The starting design was a nanobody modelled against a helical face of a DUF2524 family protein from Bacillaceae. Every structure and binding outcome here was computed, and none was measured.

Target: MVNQKLKEALIQVEIAERNLMDAQGNNDPQHYQRASLDIHYAQSLLNSVHGIIQDASQEEQQQYHRAQEMMRILEETHASL

Starting nanobody: DVQLVESGGGLVQAGGSLRLSCAASGFTFDRNSMYWGRQAPGKGREWVSGISGLLGTTYYASSVKGRFTISRDNAKNTLYLQMNNLKPEDTALYYCATNVVETDGRRLLKLYWGQGTQVTVSS

Predicted starting complex, target first:
Amino acid sequence: MVNQKLKEALIQVEIAERNLMDAQGNNDPQHYQRASLDIHYAQSLLNSVHGIIQDASQEEQQQYHRAQEMMRILEETHASL
Amino acid sequence: DVQLVESGGGLVQAGGSLRLSCAASGFTFDRNSMYWGRQAPGKGREWVSGISGLLGTTYYASSVKGRFTISRDNAKNTLYLQMNNLKPEDTALYYCATNVVETDGRRLLKLYWGQGTQVTVSS
């Protein structure tokens, strides 16, 4: 079963990755700020599923863990810019 | 060593089609996001399309949506861009790109680019 909250969060993580890539290629404050906002929003969506993830399928739990690892990488990458 | 080598560019008349290929090596192809970008003469780089490593979700710039299709063949480590109904404004150097997690002390995404393949669309 696919939880809609989890799916929304995973999509936002992908958007954050894409927009961080934009910031890596464009050295201006607007791209940097946009990436920051996307990362923050994606993390907030992932946080909102924290209480329900233990009841999710094994596949959904794996997706959640991969997304959390990606978020840590995105945060570190953004901070290094 | 991350390597990205584009091919398939050329000269085509407006309305025509081309398929670009990007041969990739030096990273886990099916777990990394892959992208196509382009740079027209005298303009900045723009992202054209992408395919995510997490869900395989595809992305298209509004200027190419409905005309371009991104795909990948994980067995061949090759990324494709099918470009249909080409317009003169699609003329650009097209390059593929990927983000790879580097382990040089911090776990950071580092963006790698190919050298590009020229697409020229005559009016």

With each chain numbered sequentially, CDR2 sat around target E14, while binder Y35 and framework W47 covered target M21. CDR3 lay across target I73 and T77, pairing its R106 and R107 with target E76 and E69, respectively.

The first candidate combined L54S and Y59K in CDR2, and predicted affinity fell far below the start. L54 had rested against target V13, E14 and R66, and Y59 against R18. No reliable pose emerged, so lost hydrophobic cover and lysine repelling R18 are only possible explanations.

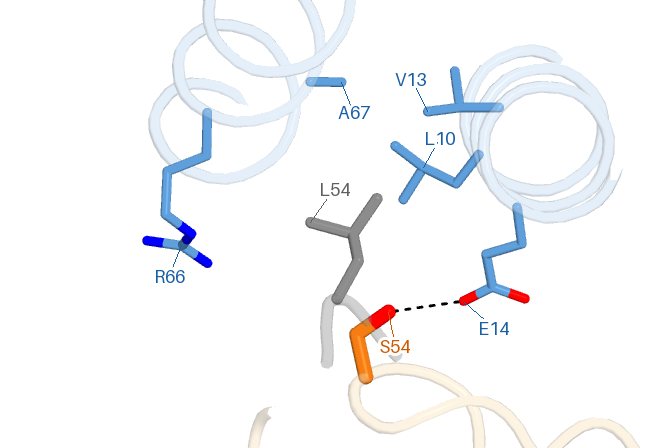
L54S beside target V13, E14 and R66, with the old side chain gray, the new one orange and target residues blue. Throughout, dashed lines are the polar contacts of just the one model drawn; the text counts only contacts that most of the models share.

With L54Y, R107L and L109Q, affinity probably sank far below the starting level. The edits removed the arginine paired with target E69 and put a polar group where L109 had covered target I73 and T77. The complex was too uncertain to show new contacts.

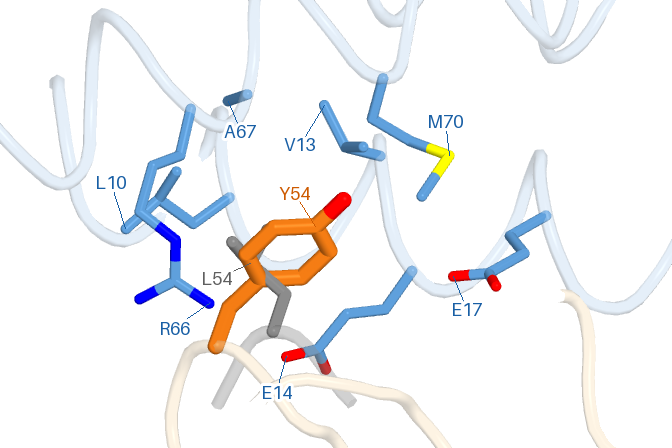
L54Y with target V13, E14, R66 and M70.

Introduced together, S52G and L108Y produced a predicted gain in binding. In CDR3, the tyrosine leaned on target T77, where leucine had met E76 and S80. Glycine surrendered serine's hydrogen bond to target E14, but the backbone of binder L54 and G56 now bonded to that glutamate, and binder N99 reached target E17. Removing a side chain may have let CDR2 close around the carboxylate, though neither edit was tested alone. This became the working design.

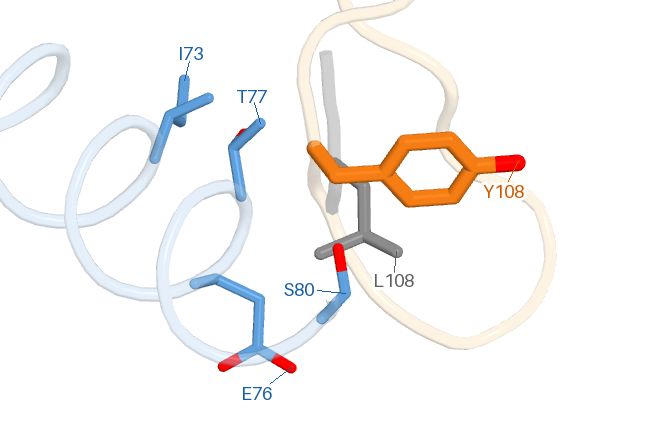
L108Y with target E76, T77 and S80.

The model suggested that L55I and T57S, both in CDR2, left affinity higher than before. Isoleucine kept target L10 and I11 and added packing against E14. Serine preserved threonine's hydrogen bond to E14, added a backbone bond to it and touched I11, while binder G53 also bonded to E14. The loop seemed to fit the glutamate more closely, and both edits were kept.

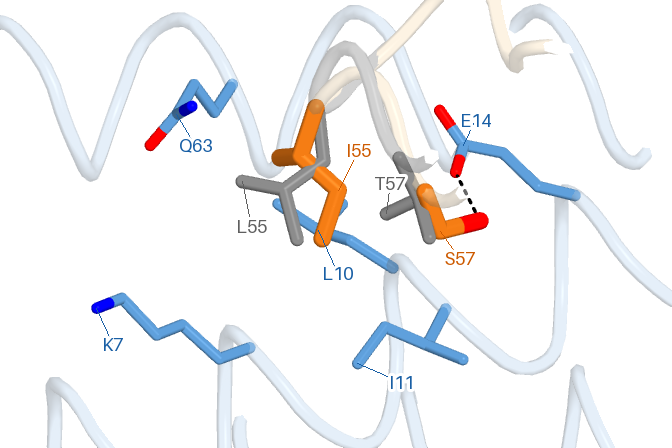
L55I and T57S with target L10, I11 and E14.

Y108L with L111T appeared about neutral for predicted binding, so the working design stood. Binder position 108 returned from target T77 to E76 and S80, and threonine met target M21 as leucine had. Unless the two effects cancelled, neither CDR3 side chain was essential.

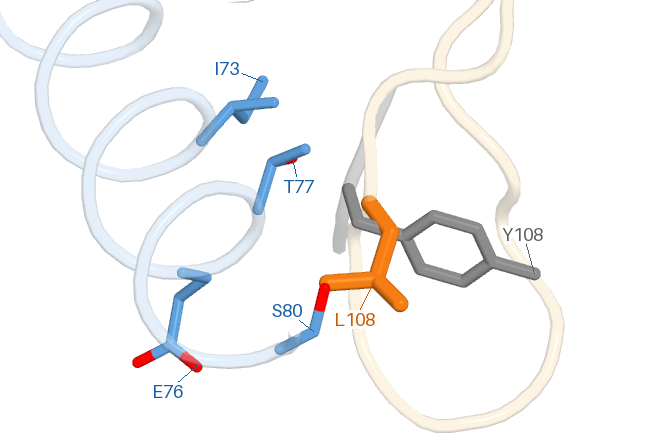
Y108L with target E76, T77 and S80.

The candidate carrying G52N and L54P showed a large computed loss in affinity. Neither position held a lasting contact, whereas L54 had touched target V13, E14, R66 and A67. Proline has no backbone NH to donate and asparagine needs more room than glycine, so either could have disrupted the loop around E14.

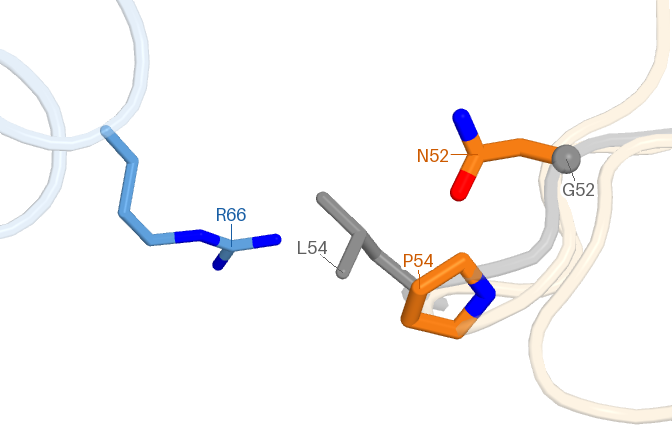
L54P and G52N with target R66, the old binder overlaid on the new pose.

For L54T, R106H and L111A, predicted affinity diminished versus the working design. Threonine retained only target E14 among leucine's partners, histidine lost the salt bridge to target E76, and alanine still met target M21. All three side chains were smaller, and lost reach plausibly mattered.

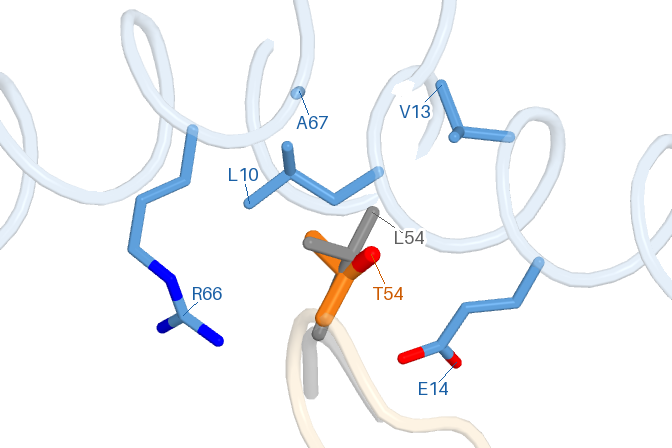
L54T with target V13, E14, R66 and A67.

With T28V, R31D and N99S, affinity probably rose above the working design in the prediction. In CDR1, position 28 had no stable contact before or after. R31 had sat against the similarly charged target R66, and aspartate made no lasting contact, suggesting relief of repulsion. In CDR3, serine kept the hydrogen bond to target E17 and added packing against M21. All three edits were carried forward, their separate shares unknown.

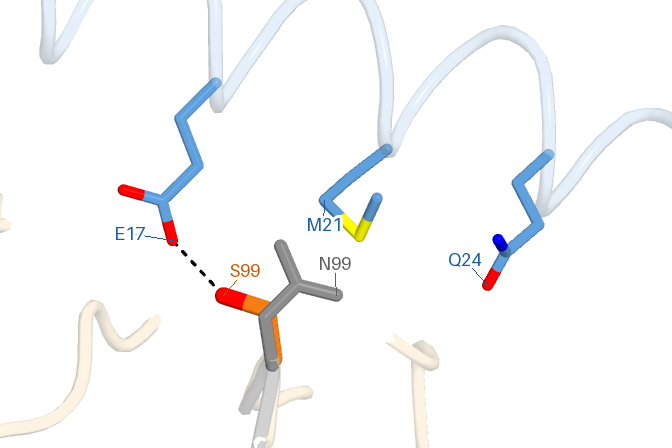
N99S with target E17, M21 and Q24.

Introduced into CDR3, V101I, E102V and L111T produced a loss in modelled binding. Position 101 still touched target I73, 102 stayed out of contact, and 111 still met target M21 and bonded to Q24. These similar contacts explain little, although binder L109 and W113 lost their packing against target M21 and G25, respectively.

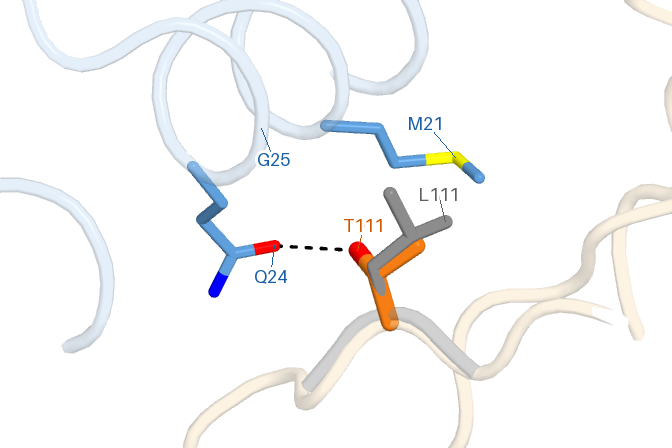
L111T with target M21, Q24 and G25.

The model suggested that Y59Q, R106K and L111I left affinity lower than before. Glutamine touched target I15 instead of R18, and isoleucine kept target M21 but lost the backbone bond to Q24. Lysine merely grazed target S80, so keeping the positive charge did not preserve the E76 salt bridge.

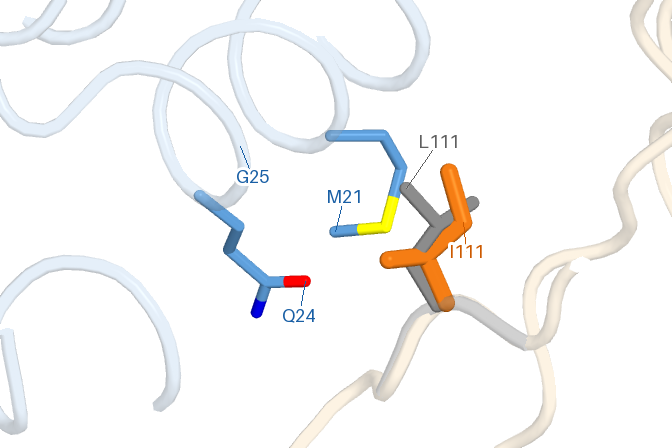
L111I with target M21, Q24 and G25.

Y35L with L54V appeared to compromise predicted binding severely. In CDR1, leucine still met target R18. In CDR2, valine kept target E14 and A67 but exchanged V13 and R66 for M70. Branching next to the backbone may suit position 54 poorly, though the missing aromatic ring at 35 could also have contributed.

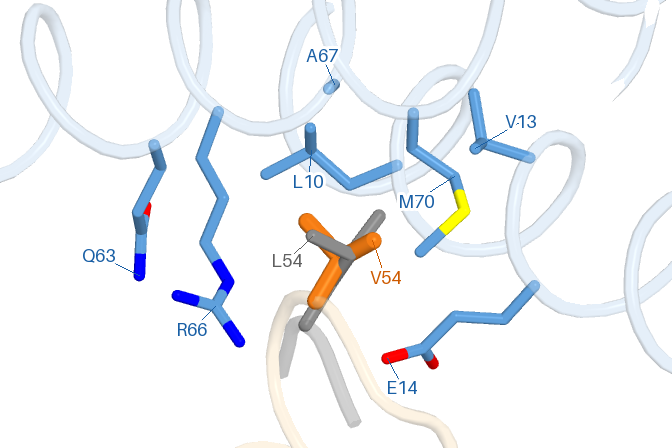
L54V with target V13, E14, A67 and M70.

The candidate with S33R, I55M and L111I showed a large computed drop in affinity. In CDR1, serine's hydrogen bond to target E17 gave way to a salt bridge with E14, which also placed the arginine near positively charged target R18. Methionine reached target K7 but lost the backbone bond to E14, and position 111 lost its bond to target Q24. The new ion pair apparently could not offset the disruption.

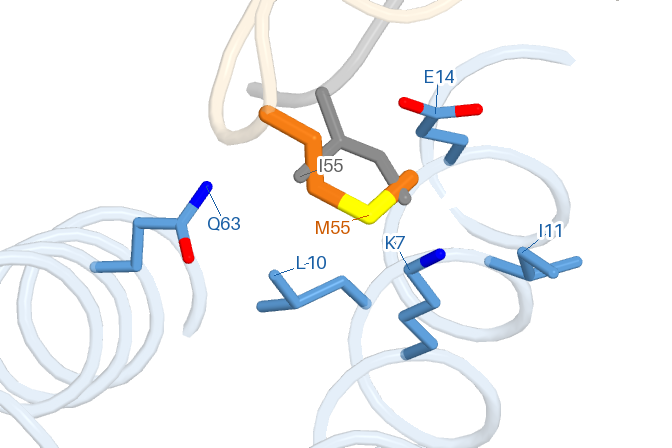
I55M with target K7, L10, I11 and E14.

For G52D and G56R in CDR2, predicted affinity fell far below the working design. Where glycine had only brushed target E14, aspartate put a negative charge close to both E14 and E17, probably repelling them. Position 56 lost its backbone bond to E14, and the arginine found no stable partner.

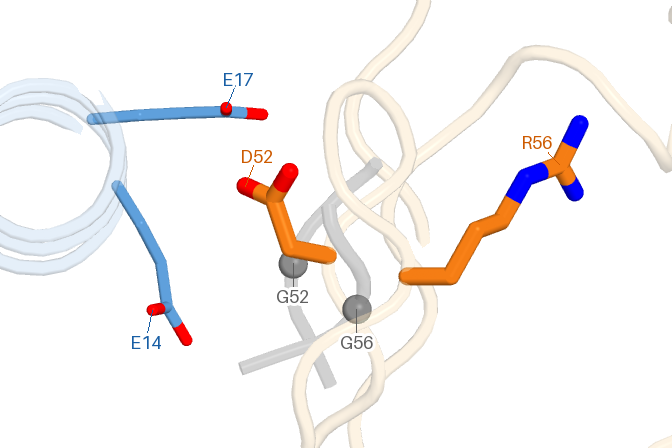
G52D and G56R with target E14 and E17.

With G52A and R107T, modelled affinity sank steeply. Alanine pressed against target E14, where even a methyl group may crowd the loop. Threonine kept arginine's contact with target I73 but lost the E69 salt bridge, so either edit could have been responsible.

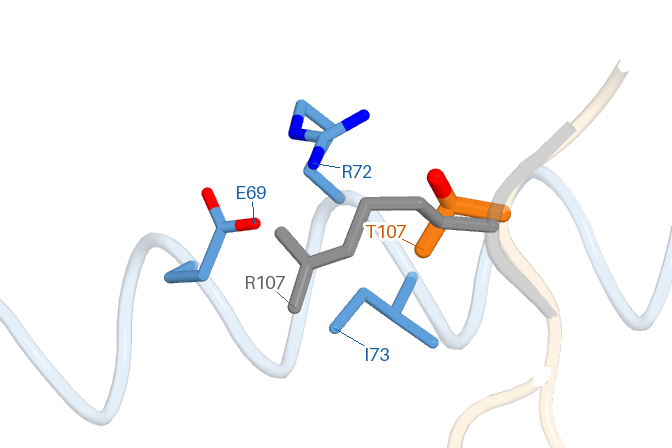
R107T with target E69, R72 and I73.

Introduced into the working design, S57A and R107G produced a large predicted loss in binding. Alanine kept the backbone bond to target E14 but had no hydroxyl for the side-chain bond. Glycine gave up target E69 and only skimmed I73 and E76, so both loops lost a polar interaction with a glutamate.

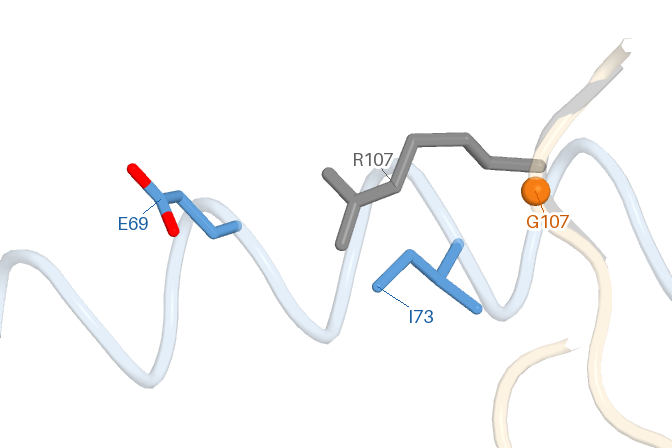
R107G with target E69 and I73.

The model suggested that Y59E and L111V left affinity much lower. Glutamate replaced tyrosine's packing against target R18 with a salt bridge and touched I15. Valine met target M21 and Q24 without leucine's backbone bond. An aromatic face may serve R18 better than an opposite charge, though binder W47 and L109 also lost contact with M21.

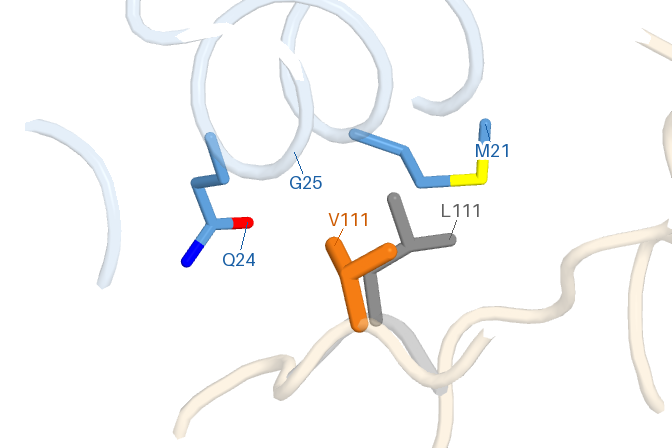
L111V with target M21, Q24 and G25.

S99N with R106Y appeared to weaken predicted binding. Asparagine held target E17 and M21 as serine had, while tyrosine lost the E76 salt bridge, making it the likelier cause. A new salt bridge between binder D31 and target R66 did not make up the difference.

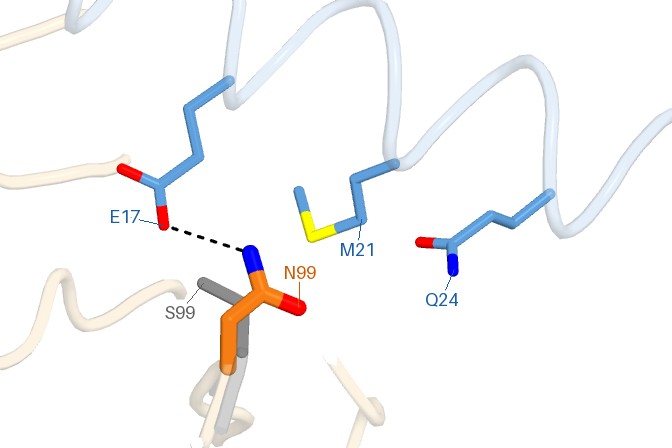
S99N with target E17, M21 and Q24.

The candidate combining S57T and R107P showed a computed loss in affinity. Threonine preserved serine's bonding to target E14, whereas proline lost the E69 salt bridge and only grazed I73. That points toward position 107, although binder W47 also lost contact with target R18 and M21.

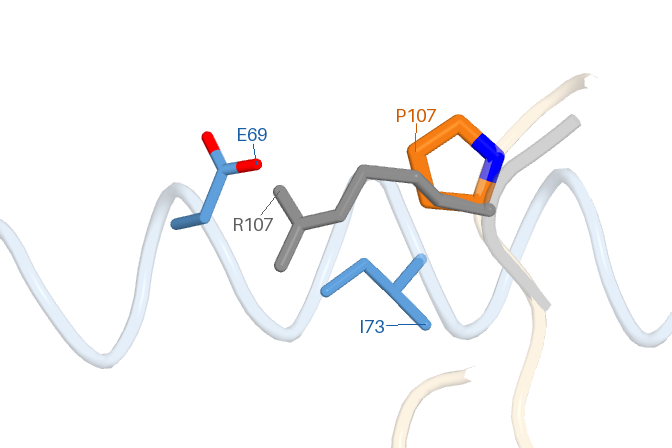
R107P with target E69 and I73.

The best design overall carried T28V, R31D, S52G, L55I, T57S, N99S and L108Y. It was predicted to bind far better than the start, with a confidently modelled interface.

Final nanobody: DVQLVESGGGLVQAGGSLRLSCAASGFVFDDNSMYWGRQAPGKGREWVSGIGGLIGSTYYASSVKGRFTISRDNAKNTLYLQMNNLKPEDTALYYCATSVVETDGRRYLKLYWGQGTQVTVSS

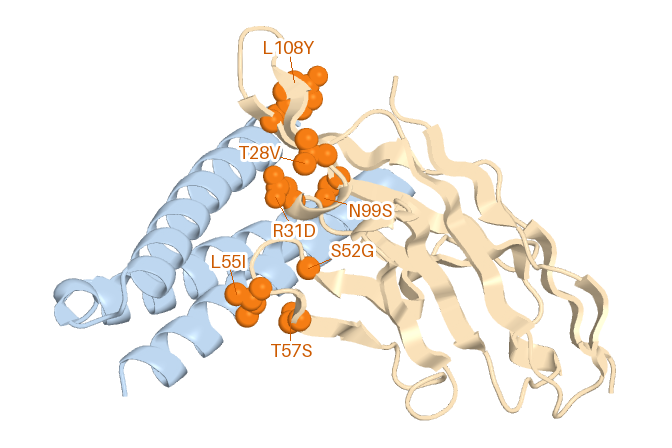
The final complex, with the target pale blue, the binder pale orange and side chains changed from the start as orange spheres.

Against this target, the predictions favor a compact CDR2 that surrounds target E14 with backbone hydrogen bonds. That meant glycine at binder 52 and 56 and a small hydroxyl at 57, with L54 and I55 covering the neighboring hydrophobic surface. In the middle, binder Y35, W47 and Y59 offered aromatic packing to target R18, while the small, polar S33 and S99 bonded to target E17. In CDR3, the predictions favor arginines at 106 and 107 for target E76 and E69, and hydrophobic V101, L109 and L111 over the patch formed by target M21 and I73, with some latitude at 108 and 111.

Because edits always came in groups, these preferences remain inferences. The predictions argue against crowding binder position 52, replacing L54 or either of those arginines, placing like charges beside target E14, R18 or R66, and trading established packing or hydrogen bonds for a new salt bridge.